The starting design was an antibody Fv that sat against a bacterial cupin domain, its heavy chain covering a patch of short strands and loops and its light chain lying beside the target's N-terminus. All structures and binding effects described here were computed, not measured, and may be mistaken.

Target sequence: MAQAKATRLIDDARVLVTRFDFGPGDETGHHVHALPYVIVPLTDGLLRIADDTGTISETALQMGVPYSRPAGVSHNVINGADAPLSFMEIEIKT

Starting design: VH: QVQLVQSGAEVKKPGASVKVSCKAFGYTFTYYIIHWVRQAPGQGLEWVGWIVPLLGKTRYAQKFQGRVTMTRDTSISTAYMELSRLRSDDTAVYYCAREERHYFRDLDSWGQGTMVTVSS VL: DIQMTQSPSSVSASVGDRVTIACQASQYIYNNLNWYQQRPGKAPQLLIYAADNLQSGVPSRFSGSGSGTDFTLTINSLQPEDFATYYCQQGYSSSSTFGGGTKLEIK

Modelled complex:
């Protein structure tokens, strides 16, 4: 178990783009999003997500199938599968 | 360059309230989380809470629940921290700080601090 | 709350010395540990983020190491301007906490 590796790839006038790479059981740590954002999976996978109350939910990732989340989301993101998992996080500056 | 400029020193009596301001320069205020951290004279740093400027969402340290209110005015790129029912042990320098990376919660830019003195 | 324990509380050293400062978390925080320098009368400044990443503009004589619960800040060739108090800070939980600080005095 380790922390996910975060690599900032773009910081420009419109977006912040960060790549996250998780080994099995790796996690981001608890964080809150200042901006709305899009997740673009780079692998298939399973996320386990802990919210502010400690409630765990699961989200399946399908490579290349993006989804969006609003600003203010506050959670810890965990690789819930036994295989490596990666995604891009695209924060939208508006 | 990123800069956070805070309001001036305050002297208050026990039981009063104080509101400290923090104006952001050199970046877009709504893109980053603002934290508040205090430091009593000769003591260490103590986290008070954070605010999401875009939405106004807040989280406070448990010891300040019910006495602290964090707000912002996005039209003037300014965050506020109000602490009520002041006691002598609230005497401290109060800092605002910007969270650079949501995944590490590192505070890369700090205001100059605001001394709040609570004395009878 | 996650408690952060720094040791020593103070240290005296000479210019050119190698100094290490320890920080221990009360629970596993992975590499979610940041280090700050505070010079007398000044606001803190970020030195190291995520345990071992040097913040831009910080001299290379500063380095960080550790993961899990045990972390170390190292200054490899102490300079006069390094007289300051150093704080660790965990960024793992939804709230945050700082260590009690280590005051570095130059002989």

Binder residues carry H: or L: for the heavy or light chain, target residues have no prefix, and numbering is sequential along each chain. H:Ile33, H:Trp50 and H:Leu55 covered a nonpolar surface formed by Val32, Ala34 and Ala71, while H:Lys57 and H:Arg59 made salt bridges with Asp52. From CDR-H3, H:His102 met His31, His33 and Glu89, and H:Tyr103 reached Phe20. L:Tyr30 and L:Tyr92 both hydrogen-bonded to Glu27.

Round 1 tested L:S94T in CDR-L3, where the serine rested against His30. With this mutation applied, binding was predicted to persist essentially unchanged. Threonine lay against the same histidine, and its extra methyl group apparently found nothing useful to do. The starting design remained the baseline, the best design so far.

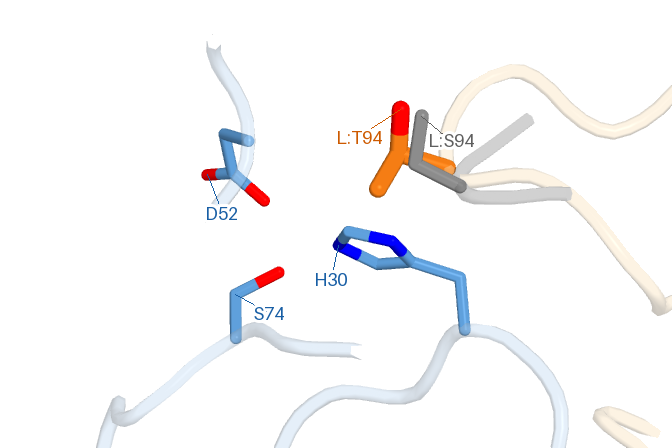
L:S94T is shown near His30, Asp52 and Ser74, with the old side chain gray, the new one orange and target residues blue. These views use one predicted model apiece and draw its polar contacts as dashes; some don't hold up in repeat predictions, and the text doesn't count them.

Round 2 made H:K57H in CDR-H2. Besides pairing with Asp52, the lysine lay along Gly72 and hydrogen-bonded to its backbone. Predicted affinity after the mutation stood below that of the baseline, so lysine stayed. The histidine could not be placed reliably, although a shorter, mostly neutral side chain would plausibly struggle to reach the same partners.

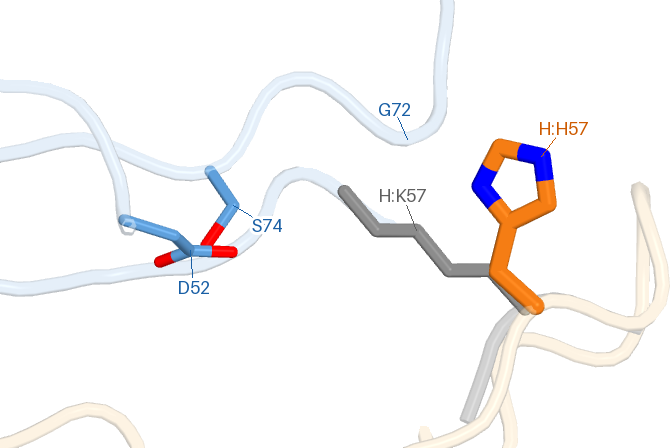
H:K57H is shown with target residues Asp52, Gly72 and Ser74.

Round 3 evaluated H:L55V, at a CDR-H2 leucine that touched Ala71. The result was modelled as a far tighter binder and became the baseline. Valine kept the Ala71 contact, and nearby H:Val52 now settled against Ala34 and Gly72. Farther off, H:Tyr103 traded contacts with Ala6 and Thr18 for a hydrogen bond to Glu89. The shorter side chain may have let CDR-H2 sit closer to the target.

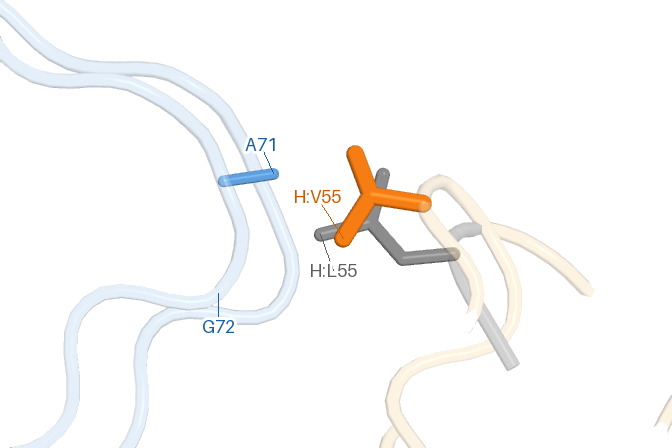
H:L55V appears beside the target's Ala71 and Gly72.

Round 4 returned to the serine beside His30 with L:S94K. This variant's computed affinity rose above the baseline, and the mutation was carried forward. Lysine retained His30 and extended to Asp52, hydrogen-bonding to its backbone. H:Arg105 gained a bond to the His30 backbone, and H:Tyr103 reversed its earlier trade. Length and positive charge probably suited this acidic loop, which serine and threonine had not reached.

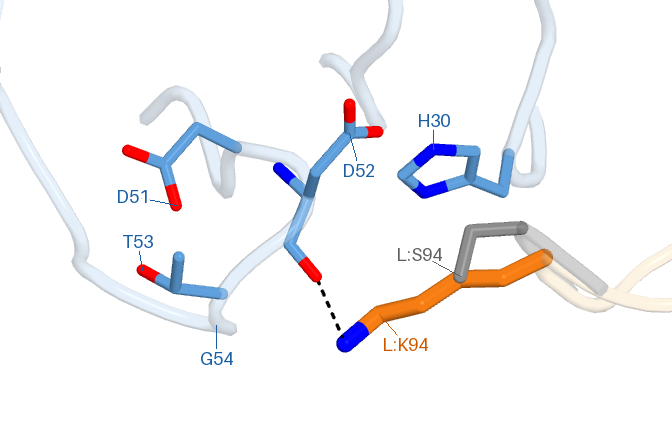
L:S94K is drawn with the target's His30 and Asp51 through Gly54.

Round 5 combined H:V52L/H:V55T, replacing the valine against Ala34 and Gly72 and the valine against Ala71. With both applied, binding was expected to weaken greatly, and neither was kept. Threonine still met Ala71, but leucine held only Ala34, which H:Ile33 lost, and some CDR-H3 contacts lapsed. Extra bulk at H:52 or a hydroxyl on a nonpolar patch could have been responsible; this round could not separate them.

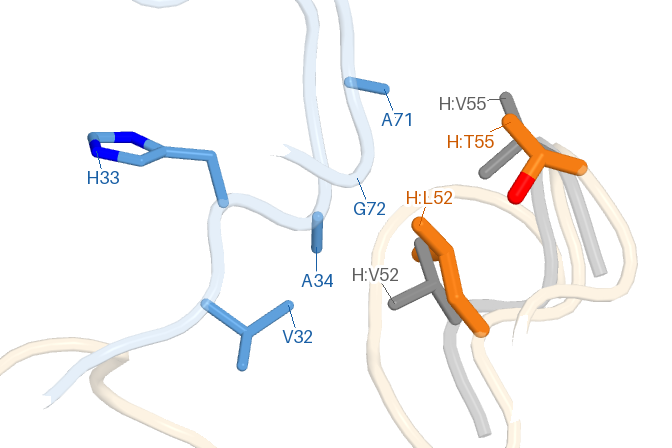
H:V52L/H:V55T is shown with the target's Val32, Ala34, Ala71 and Gly72.

Round 6 paired H:L54I/L:K94G. The CDR-H2 leucine leaned on Leu35, while the lysine engaged His30 and Asp52. Predicted affinity afterwards stood below the baseline, and the pair was dropped. Isoleucine merely grazed Ala34, Pro36, Ala71 and Thr94, glycine scarcely met His30, and the H:His102 and H:Arg105 hydrogen bonds disappeared. Both positions had given up contacts, so either may have contributed.

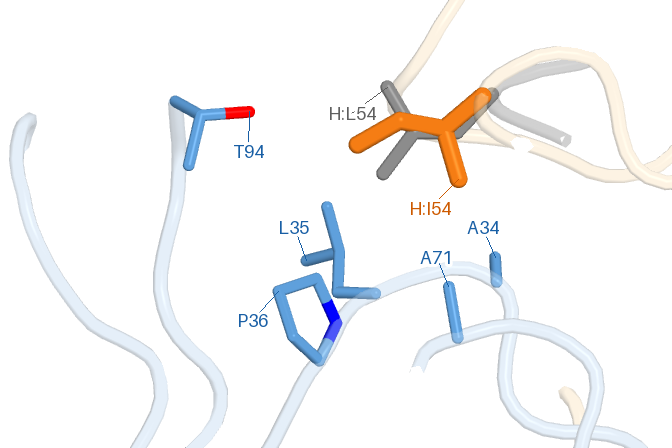
H:L54I appears among target residues Ala34, Leu35, Pro36, Ala71 and Thr94.

Round 7 examined H:R59E, reversing the charge of a CDR-H2 arginine salt-bridged to Asp52. The resulting design was predicted to be a looser binder than the baseline and was set aside. Glutamate put a negative charge close to the aspartate, and H:Arg105 lost its hold on His30 and His31. Repulsion between the carboxylates was the likely cost.

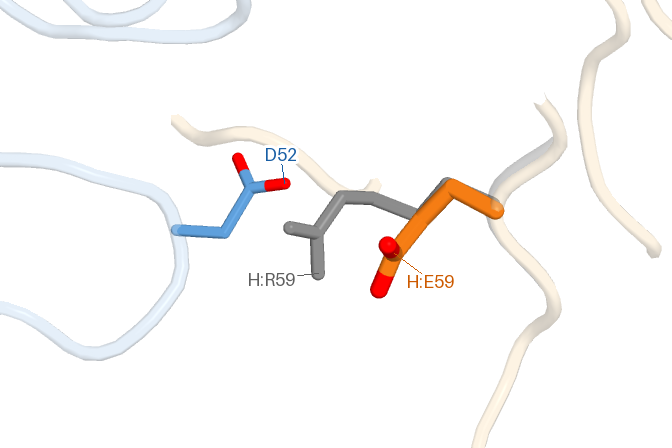
H:R59E is shown beside the target's Asp52.

Round 8 introduced H:V52H where valine nestled against Ala34 and Gly72. The variant's computed affinity sank far below the baseline, and valine stayed. No dependable position emerged for the histidine, so contacts could not explain the result. A larger, polar ring may simply have been hard to accommodate against this close, nonpolar surface.

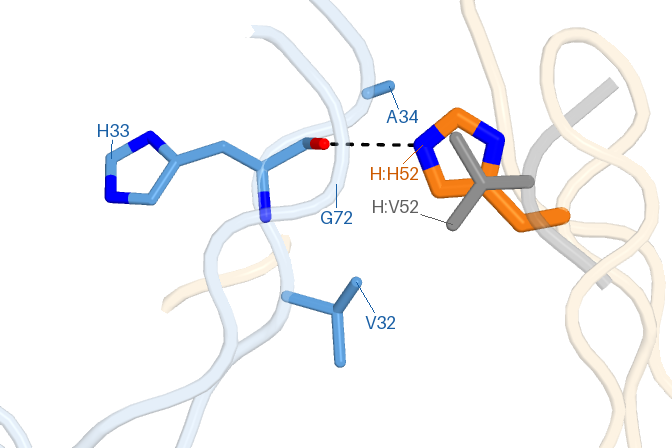
H:V52H is drawn with target residues Val32, His33, Ala34 and Gly72.

Round 9 tried L:S93G, at a CDR-L3 serine that only brushed His30. With the side chain removed, binding was predicted to remain about the same, and the baseline held. Glycine brushed His30 just as lightly, suggesting that the hydroxyl had contributed little.

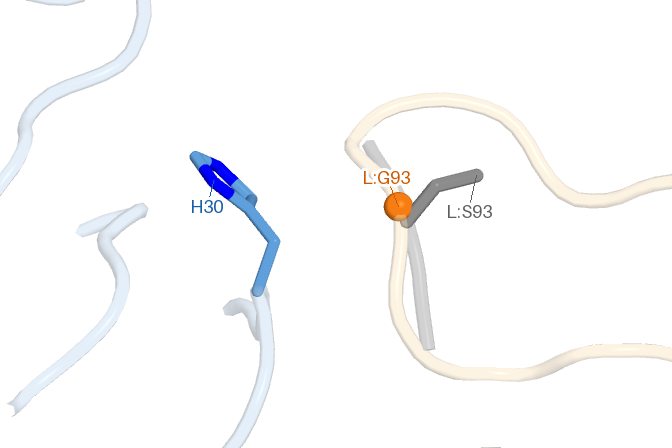
L:S93G appears near the target's His30.

Round 10 applied H:K57T to the lysine that engaged Asp52 and Gly72. Modelled affinity stood below that of the baseline, and lysine was retained. Threonine made only glancing contact with Gly72, without the backbone hydrogen bond or the salt bridge. Together with the histidine result, this suggested a need for a long side chain with a hydrogen-bond donor at its tip.

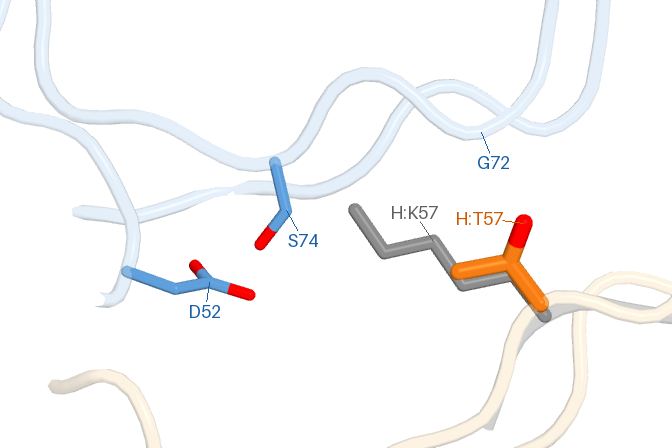
H:K57T is shown with the target's Asp52, Gly72 and Ser74.

Round 11 evaluated L:N32H/L:S96L. The CDR-L1 asparagine hydrogen-bonded to Gln3, whereas the CDR-L3 serine had no lasting contact with the target. The result was predicted to be a tighter binder, and both mutations entered the baseline. Histidine bonded to the Thr28 backbone and H:Tyr103 also gained contact with Thr28, although the H:Lys57 salt bridge and the bond from H:His102 to Glu89 were lost. A better fit around Thr28 may have helped. The leucine found no steady partner on the target, but an indirect contribution could not be excluded.

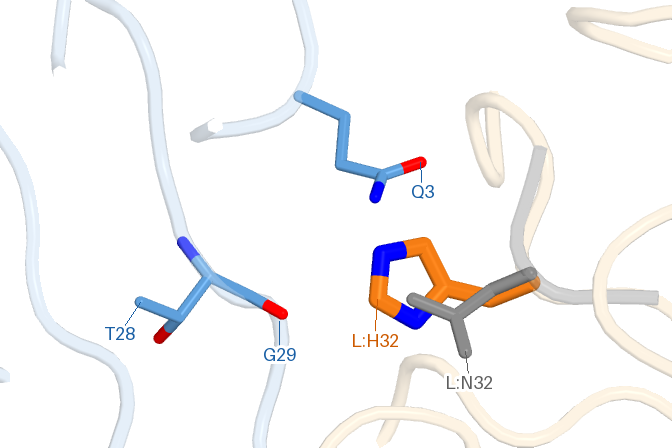
L:N32H is drawn with target residues Gln3, Thr28 and Gly29.

Round 12 made L:Y30F in CDR-L1, where tyrosine lay across Met1, Ala2, Gln3 and Glu27 and hydrogen-bonded to the glutamate. The variant's predicted affinity stayed level with the baseline, which was kept. Phenylalanine lost the hydrogen bond but covered the same residues, so the ring probably mattered more than its hydroxyl.

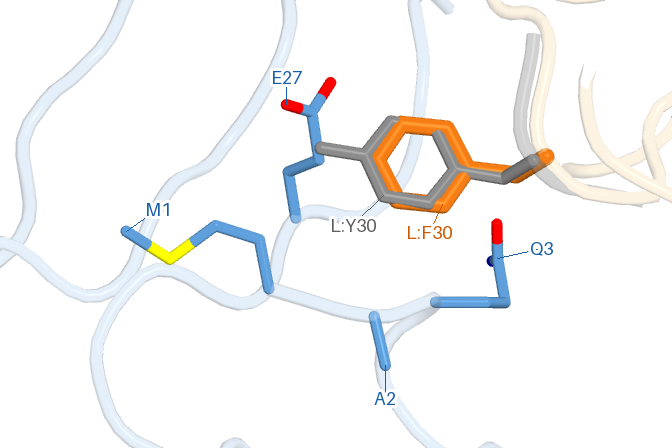
L:Y30F appears with the target's Met1, Ala2, Gln3 and Glu27.

Round 13 tested H:Y32L, at a CDR-H1 tyrosine that skimmed Ala34. With this mutation applied, binding was expected to persist much as before, and tyrosine stayed. Leucine was equally peripheral, which probably explained the tolerance. The H:Lys57 salt bridge reappeared without evident benefit.

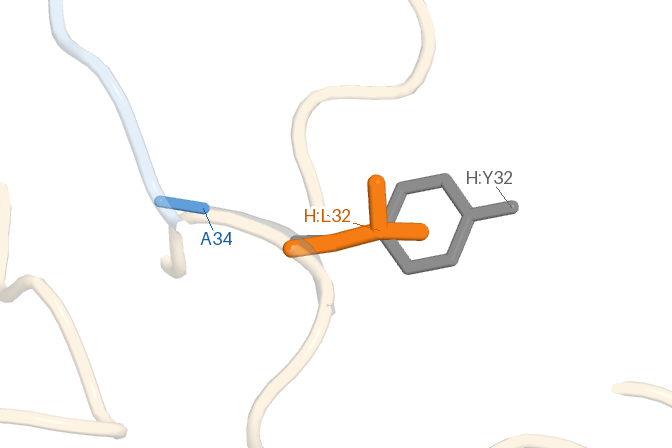
H:Y32L is shown near the target's Ala34.

Round 14 joined H:R59F/L:N31D, changing the arginine paired with Asp52 and a CDR-L1 asparagine that now hardly reached Gln3. Computed affinity stood level with the baseline, and neither was adopted. Phenylalanine rested against Asp52 while H:Lys57 resumed its salt bridge. The new aspartate hydrogen-bonded to Gln3, but L:His32 lost its bond to Thr28. Gains and losses may have cancelled, or H:59 may have tolerated a neutral residue better than an acidic one.

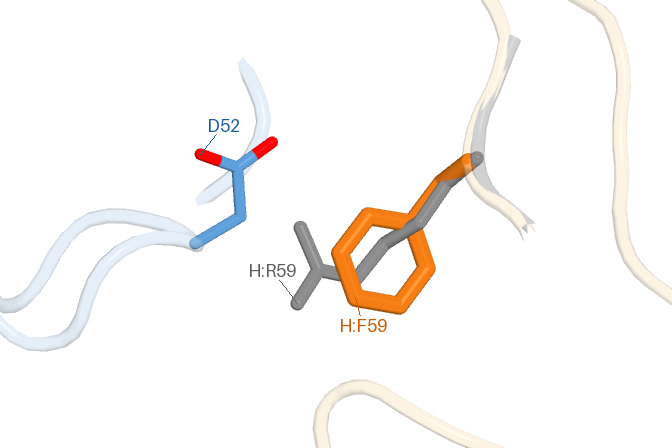
H:R59F is drawn beside the target's Asp52.

Round 15 examined L:K94R, at the lysine spanning His30 and Asp52. The resulting design was modelled as about as tight a binder as the baseline, so lysine remained. Arginine reproduced those contacts, including the backbone hydrogen bond, and the H:Lys57 salt bridge returned. Either long, basic side chain seemed able to serve.

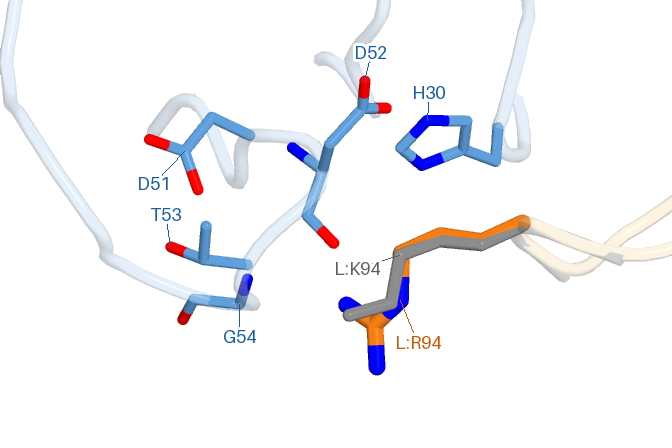
L:K94R appears with the target's His30 and Asp51 through Gly54.

Round 16 took H:V52L alone, again altering the valine against Ala34 and Gly72. This variant's predicted affinity fell far below the baseline, and it was discarded. Leucine kept Ala34 but lost Gly72, while H:Ile33 came away from Ala34 and H:Val55 from Ala71. Contacts regained by H:Lys57 and L:Asn31 did not compensate. The larger side chain probably propped its neighbours off the surface, which could also account for round 5.

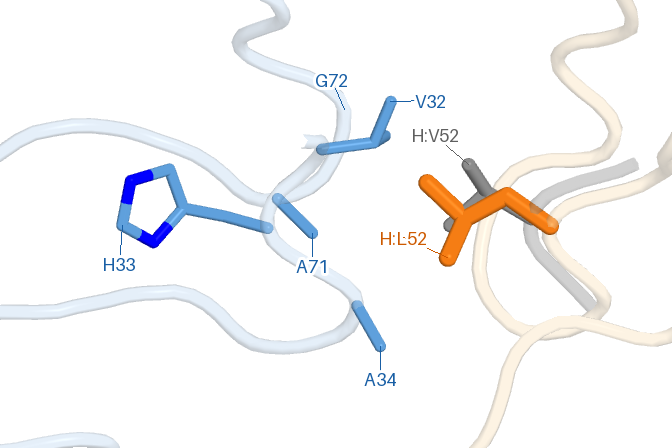
H:V52L is shown among target residues Val32, His33, Ala34, Ala71 and Gly72.

Round 17 combined H:W50F/H:Y103L. The tryptophan covered Val32 and Ser74; the tyrosine touched Gln3, Phe20 and Thr28 and hydrogen-bonded to Gln3 and the Ala4 backbone. With both applied, binding was predicted to hold roughly steady, and the baseline was unchanged. Phenylalanine kept Val32, and leucine kept Phe20 and Thr28. H:Val52 lost Gly72, but H:Lys57 regained Asp52 and H:His102 regained Glu89. The surviving nonpolar contacts may have sufficed, or the recovered polar ones may have offset the losses.

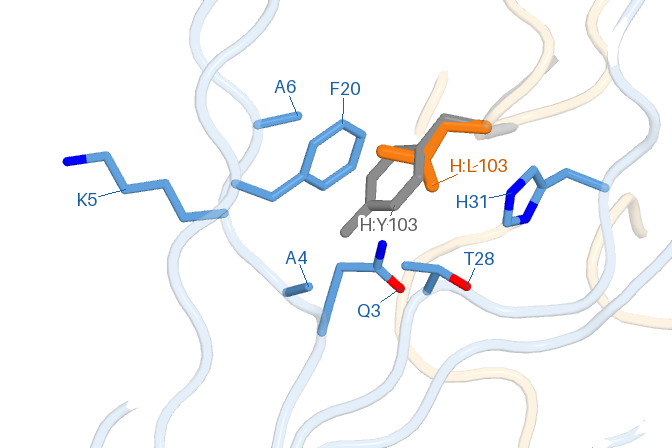
H:Y103L is drawn with target residues including Gln3, Ala4, Phe20 and Thr28.

Round 18 paired H:V52L/L:Y92T. The valine met Ala34 and Gly72, while the CDR-L3 tyrosine lay over Glu27 and Gly29, hydrogen-bonding to Glu27 and, backbone to backbone, to His30. Modelled affinity stood far below the baseline, and the pair was rejected. Threonine preserved only the backbone bond. Leucine again held just Ala34, as H:Ile33, H:Leu54 and H:Val55 lost Ala34, Leu35 and Ala71, respectively. Since H:V52L alone had caused a large predicted loss, the cost of L:Y92T remained unknown.

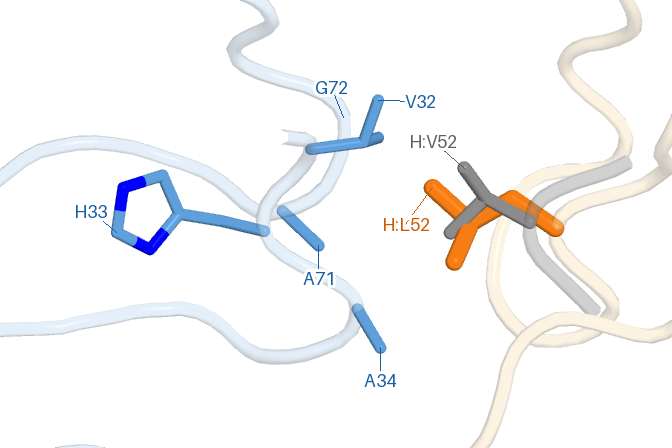
H:V52L appears with the target's Val32, His33, Ala34, Ala71 and Gly72.

The best design overall was the baseline from round 11, carrying H:L55V/L:N32H/L:S94K/L:S96L. It was predicted to bind far better than the start, and its interface was modelled with confidence.

Final design: VH: QVQLVQSGAEVKKPGASVKVSCKAFGYTFTYYIIHWVRQAPGQGLEWVGWIVPLVGKTRYAQKFQGRVTMTRDTSISTAYMELSRLRSDDTAVYYCAREERHYFRDLDSWGQGTMVTVSS VL: DIQMTQSPSSVSASVGDRVTIACQASQYIYNHLNWYQQRPGKAPQLLIYAADNLQSGVPSRFSGSGSGTDFTLTINSLQPEDFATYYCQQGYSKSLTFGGGTKLEIK

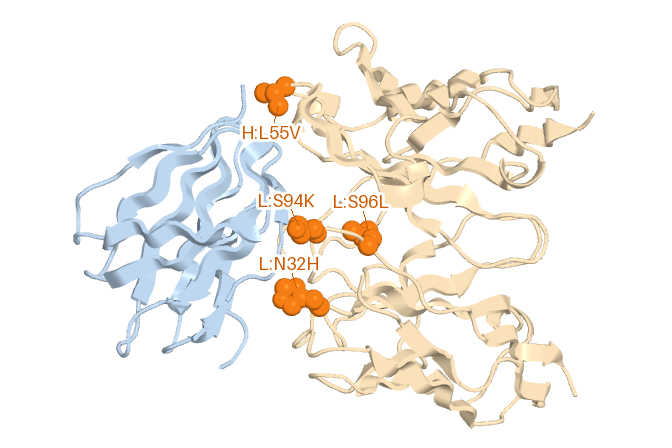
The whole final complex is shown with the target pale blue, the binder pale orange and side chains differing from the start as orange spheres.

Against this target, the predictions favored compact nonpolar side chains facing Ala34, Ala71 and Gly72: valine at both H:52 and H:55, flanked by H:Ile33 and H:Leu54. Around Asp52 they favored long, basic residues, with lysine or arginine at L:94, lysine at H:57 reaching the Gly72 backbone, and arginine at H:59, although phenylalanine was tolerated there in a paired change. Histidine at L:32, facing Thr28, and leucine at L:96 were supported only as a pair.

Elsewhere, nonpolar coverage seemed to matter more than any particular hydrogen bond. Tyrosine or phenylalanine served at L:30, and H:50 and H:103 jointly accepted smaller hydrophobic residues over Val32 and Phe20. L:Tyr92 also carried part of the interface but was never tested alone. The predictions argued against shortening H:Lys57, placing an acid at H:59 beside Asp52, returning to leucine at H:55 and, most consistently, putting a larger side chain than valine at H:52.